# Side chains at work in a minibinder against lactoylglutathione lyase

Our target was lactoylglutathione lyase: MTTDISTYRFNHTMIRVKDPQASLKFYEEILGMKLLNKIDFPNGKFTLYFLGYVRDDVIPESDEEKINYVFSREAVLELTHNWGTESDSNFEYHHGNKEPRGFGHLAISVDNIEAACKRFEDKEIKFIKKLTDGTMKNIAFITDPDGYWVEIIQTGIKDLNT

The starting minibinder was: MRKFRPLSEEEAEEFVEWLVEHYGQNFGPAVLLAYLYAKRLARGEEIDDYPEAAADILEEWLEGR

Predicted starting complex, target first:
Amino acid sequence: MTTDISTYRFNHTMIRVKDPQASLKFYEEILGMKLLNKIDFPNGKFTLYFLGYVRDDVIPESDEEKINYVFSREAVLELTHNWGTESDSNFEYHHGNKEPRGFGHLAISVDNIEAACKRFEDKEIKFIKKLTDGTMKNIAFITDPDGYWVEIIQTGIKDLNT
Amino acid sequence: MRKFRPLSEEEAEEFVEWLVEHYGQNFGPAVLLAYLYAKRLARGEEIDDYPEAAADILEEWLEGR
């Protein structure tokens, strides 16, 4: 039995979310991801949401093909919702950027960071660091509804075919 | 090759509890397929071509009951 490291892929990261309606609005409407699959586990009282960017792909329609699609690609974000956290006003998940520190952030690259950040400001998205803050004018940090940090970066070359 | 008898809805629910007990919420594709196929069995579907990893998980649960 052998393995080939060249087949290895960074498939996904999982974060827990308090309110999936708020999280889906942020990742789908604000950041443009698509819901690839949603699986409810009523007896476990939790739901899994798999998100990712879809450009030229077609999300499969059958449940089995969706599972295979999600786990055979790169850059999937998994959201875990434990039922009831959304209505518990005293509950919050730890985002990792206060003591005790751990998880840092996700990162999303965009075509035009100045335009993207203006769009985020217009939609009243919370910033940890705006482009104009400090000396680093090439990155920004926003937060999702749970306070997880999302780094916004720009690649060196804009896609001119849009 | 492998065939599993139909499940009741109650049995499919017990399977989810067993999955959470054994895997927590750390569900990879094999566990998710096993759950999918258990739900199809609970809906009365006749299935004769299981993904091998899903069939292994279902069989482990049934043997431990």

Nothing here was measured in the lab: structures and binding effects alike were computational predictions.

## 1. P29R

The first mutant, P29R, was far less likely to bind than the starting design, by the model. The proline, in the binder's second helix, had rested against target F71, and with arginine the binder could not be placed reliably. Perhaps the spot disliked so long a side chain, or its positive charge.

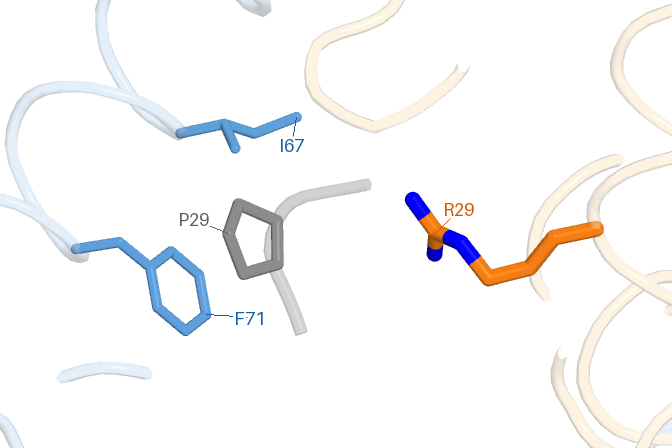
P29R overlaid on the earlier pose, with the old side chain gray, the new one orange, and target I67 and F71 blue. Dashes in these pictures mark polar contacts in a single prediction; the text goes by what most predictions agree on, which may be fewer bonds.

## 2. E13S/L32M/L36F

E13S/L32M/L36F came out far behind the start in the prediction. Serine, in the first helix, still hydrogen-bonded to target N43. In the second helix, methionine lost leucine's contact with target F41, and phenylalanine traded target E64 for I67. The hydrophobic fit probably suffered, though we could not blame any one change.

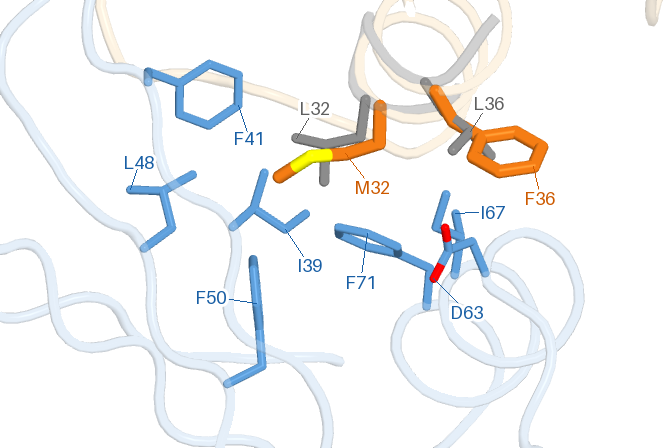
L32M and L36F among target I39, F41, F50, D63, I67 and F71.

## 3. L33W

L33W was expected to reduce affinity. Tryptophan lay against target E64 and I67 just as leucine had, but binder Y37 lost its hydrogen bond to target E64, and binder V16 left target F41. The larger ring apparently disturbed its surroundings without finding new partners.

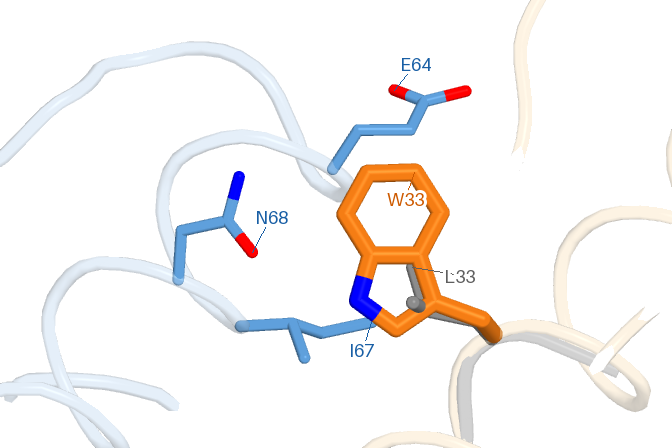
L33W beside target E64, I67 and N68.

## 4. E17D/F27Y/Y37W

The model rated E17D/F27Y/Y37W less likely to bind. Aspartate, in the first helix, gained a hydrogen bond to target N43. But in the binder's loop, tyrosine lost phenylalanine's contact with target L48, while tryptophan at 37 gave up the hydrogen bond to target E64 and only grazed it. Together, the losses seemed to outweigh the gain.

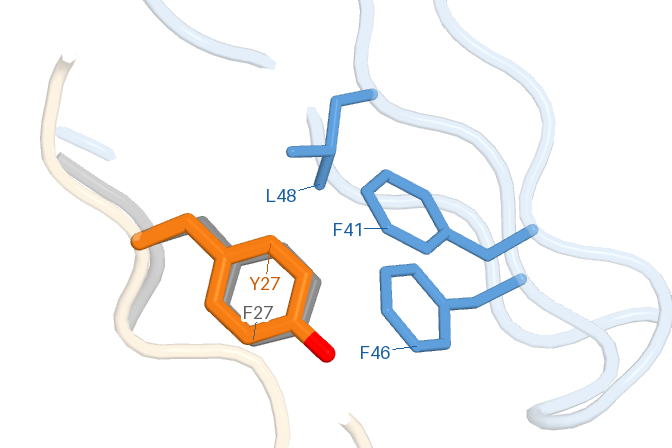
F27Y with target F41, F46 and L48.

## 5. F27E/L33V/L36I

A large drop in affinity was expected from F27E/L33V/L36I, and no dependable complex emerged. Binder F27 had nestled among target F41, F46 and L48, a greasy setting where burying a carboxylate would be costly. That was one plausible cause; another was that valine and isoleucine, branched near the backbone, suited the helix less well than leucine.

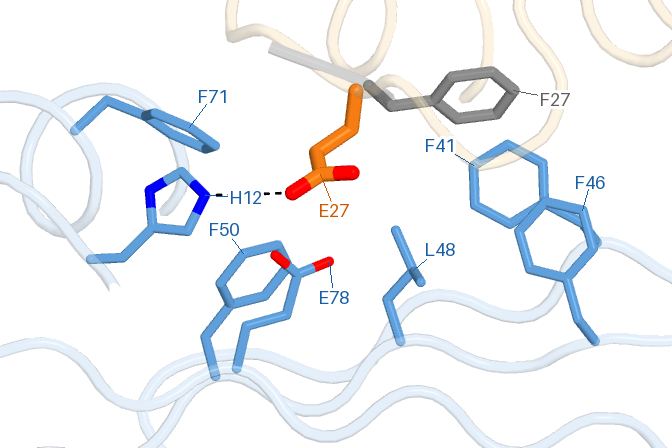
F27E amid target residues including F41, F46 and L48.

## 6. Q25G

Q25G fell behind the start in the prediction. This loop glutamine had leaned on target F46 and hydrogen-bonded to target N82, whereas glycine merely brushed F46. Binder F27 also slipped off target L48, so removing the side chain may have loosened the loop as well.

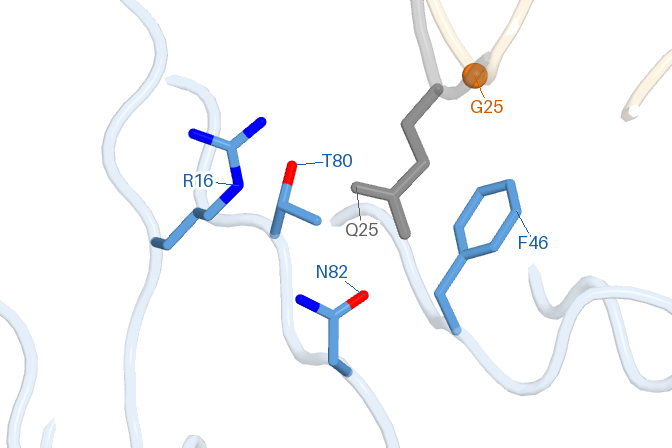
Q25G near target R16, F46, T80 and N82.

## 7. G28W

With G28W, binding became far less likely, by the model. The loop glycine had scarcely reached target F71, and the tryptophan mutant had no trustworthy placement. There may have been no room for the ring, or the loop may have needed glycine's backbone freedom.

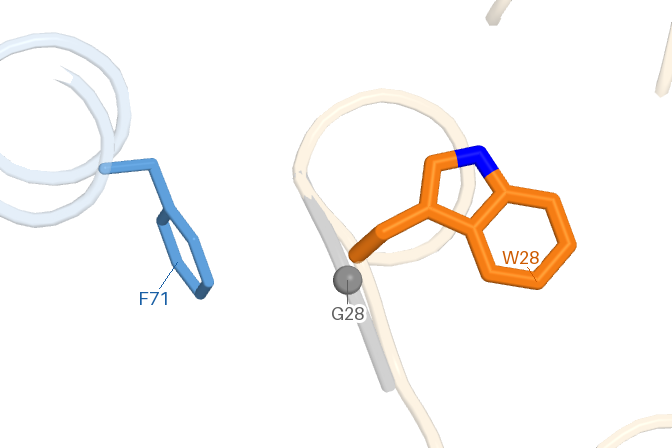
G28W next to target F71.

## 8. L36R

L36R came out behind in the prediction. Leucine had lain against target D63 and E64, and arginine formed a salt bridge with D63. But it let go of E64, and binder L32 lost target F50. The charge pair, competing with water, presumably did not repay the lost packing.

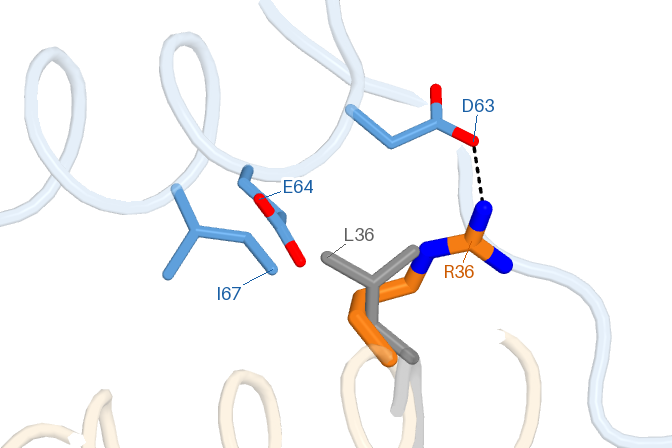
L36R with target D63, E64 and I67.

## 9. G28S/L32I/Y35I

G28S/L32I/Y35I was expected to reduce affinity sharply. Its bound structure was too uncertain to read, so consider what it replaced. Binder L32 had touched target I39, F41, F50, I67 and F71, while binder Y35 had hydrogen-bonded to the backbone of target D40. An isoleucine side chain could not supply that bond, although any of the changes might have contributed.

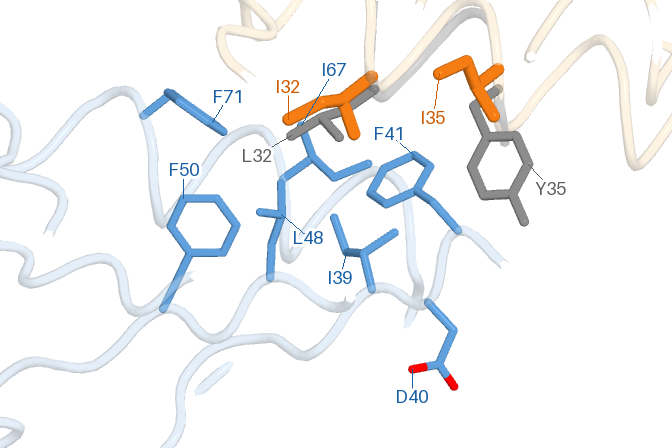
L32I and Y35I among target I39, D40, F41, F50, I67 and F71.

## 10. L32F/L33G/Y35H

The prediction put L32F/L33G/Y35H far behind the start. Phenylalanine kept leucine's partners and added target L48, but binder F27 lost target F46 and L48, as though crowded out. Glycine surrendered most of the packing at 33, and histidine kept target F41 while losing I39 and the bond to D40. Extra reach at one position did not rescue the combination.

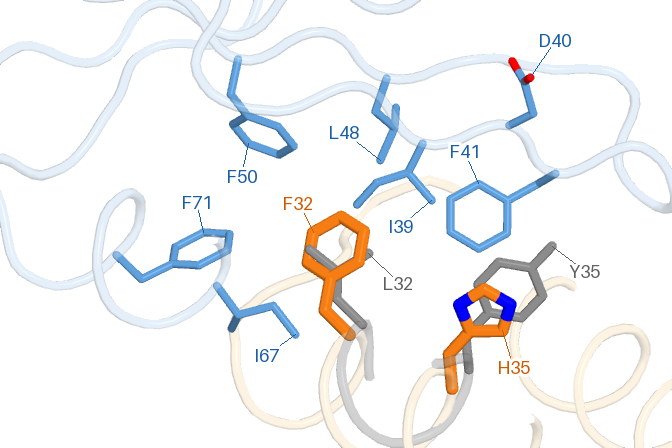
L32F and Y35H with target residues including I39, D40, F41 and L48.

## 11. P29I

P29I made binding less likely, by the model. Isoleucine kept target F71 and added I67, while binder L33 lost target E64. It may have nudged that neighbor aside, or suited the start of the helix less well than proline.

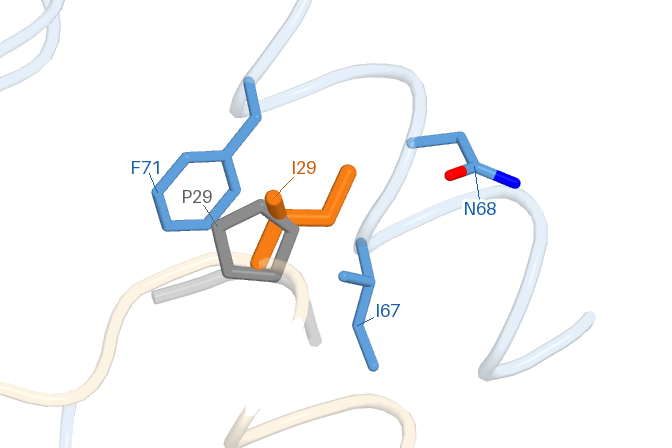
P29I beside target I67, N68 and F71.

## 12. E13Q/P29I/L33F

E13Q/P29I/L33F trailed far behind in the prediction, with no convincing bound arrangement. The original residues had met target N43, F71, E64 and I67. P29I alone had been unfavorable, as had a large ring at 33, so those penalties may have added up; glutamine's part stayed unknown.

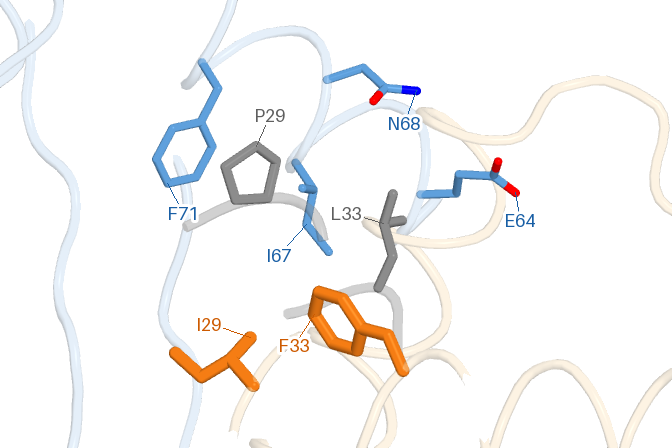
L33F and P29I overlaid on the earlier pose, with target E64, I67, N68 and F71.

## 13. Y37R

Y37R left expected affinity about unchanged, and the start remained the best design so far. Arginine still lay against target E64, with a salt bridge replacing tyrosine's hydrogen bond. That may have offset contacts the binder's first helix lost with target F41, N43 and F46.

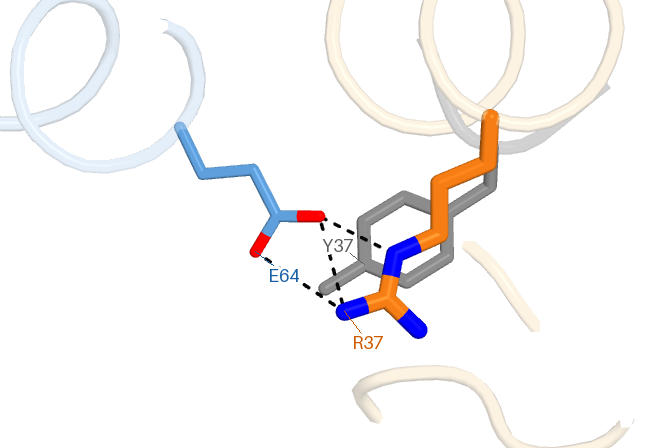
Y37R facing target E64.

## 14. A12L

A12L came out ahead in the prediction and was carried forward as the best design so far. Alanine, in the first helix, had made no lasting target contact, and leucine only skimmed target N43. Meanwhile, binder E13 lost its backbone hydrogen bond to N43, and binder V16 lost target F41. The contacts did not explain the gain; possibly leucine steadied the binder's own fold.

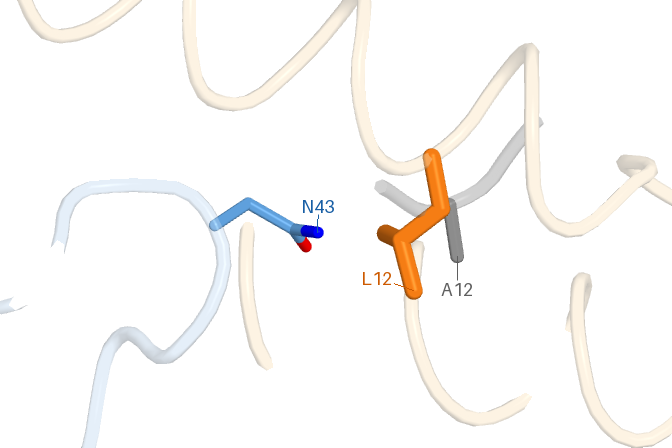
A12L near target N43.

## 15. F27M/P29T/L33M

Added to the A12L design, F27M/P29T/L33M was expected to reduce affinity greatly, and the model could not settle on a complex. The mutant removed the ring that met target F41 and F46, the proline against target F71 and the leucine against target I67. More flexible replacements may have blurred that fit.

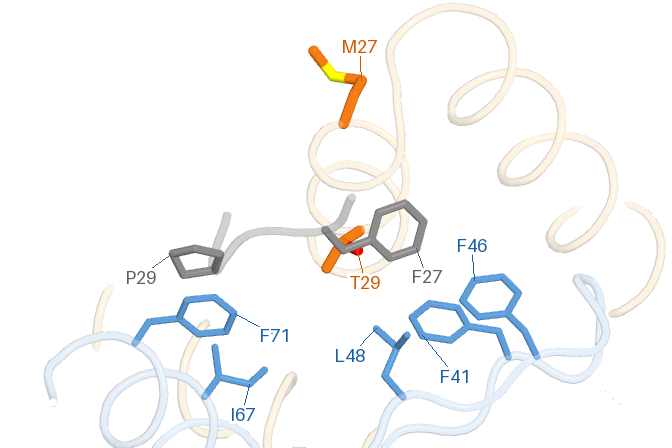
F27M and P29T overlaid on the earlier pose, with target F41, F46, L48, I67 and F71.

## 16. V20L/P29E/D49V

V20L/P29E/D49V was more likely to bind than the A12L design, by the model, and became the best design so far. Leucine, in the first helix, kept valine's contact with target F46, and glutamate kept proline's with target F71. Binder position 49, in a loop, had no stable target contact before or after. The new feature was a hydrogen bond from binder Q25 to target R16, which may have helped, but no single change could take the credit.

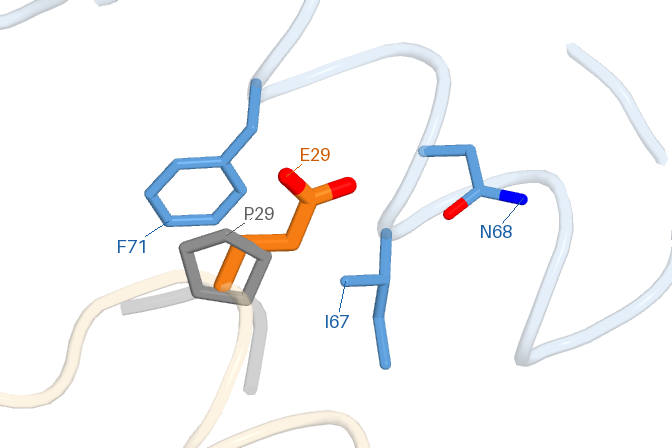
P29E beside target I67, N68 and F71.

## 17. L20Y

L20Y came out behind that new best in the prediction. Tyrosine met target F46 just as leucine had, so the contacts offered no explanation. Perhaps the site preferred a smaller, wholly nonpolar side chain.

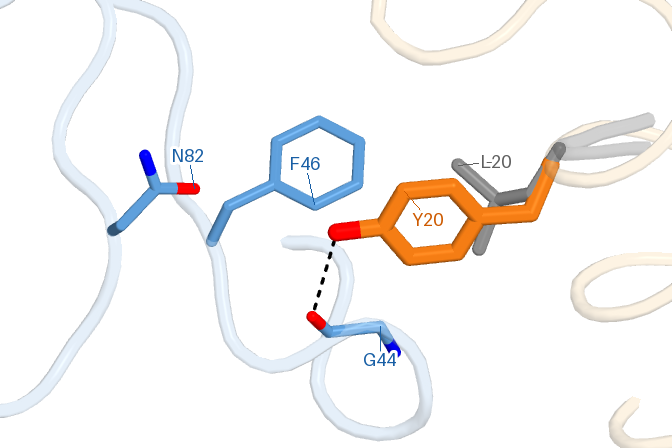
L20Y with target G44, F46 and N82.

## What the target wanted

The overall best design, A12L/V20L/P29E/D49V, finished far ahead of the start in the prediction, with a confidently modelled interface.

Its sequence was: MRKFRPLSEEELEEFVEWLLEHYGQNFGEAVLLAYLYAKRLARGEEIDVYPEAAADILEEWLEGR

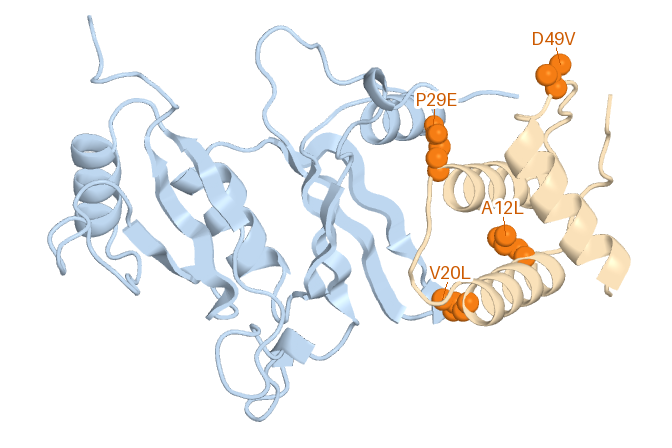
The final complex, with the target pale blue, the binder pale orange, and side chains differing from the start as orange spheres.

So what did the predictions favor? At the center, they favored a close hydrophobic fit: binder L32 in the patch formed by target I39, F41, F50, I67 and F71, flanked by leucines at binder positions 33 and 36. Beside it, binder F27 covered target F41 and F46, and an aliphatic side chain at binder position 20 met F46 too.

Around that center, they favored side chains that could both pack and hydrogen-bond: binder Q25 bonding to target R16 and N82, binder Y35 to the backbone of target D40, and binder Y37 to target E64, where arginine served about equally. Leucine at binder position 12 helped while hardly meeting the target. Position 29 accepted proline or, alongside other changes, glutamate.

The predictions argued against arginine or isoleucine at 29, arginine at 36, glycine at 25, and large rings at 20, 28 or 33. Every mutant replacing binder F27, L32 or Y35 also fell behind, though always with other changes present, so the safer reading was to leave those residues in place.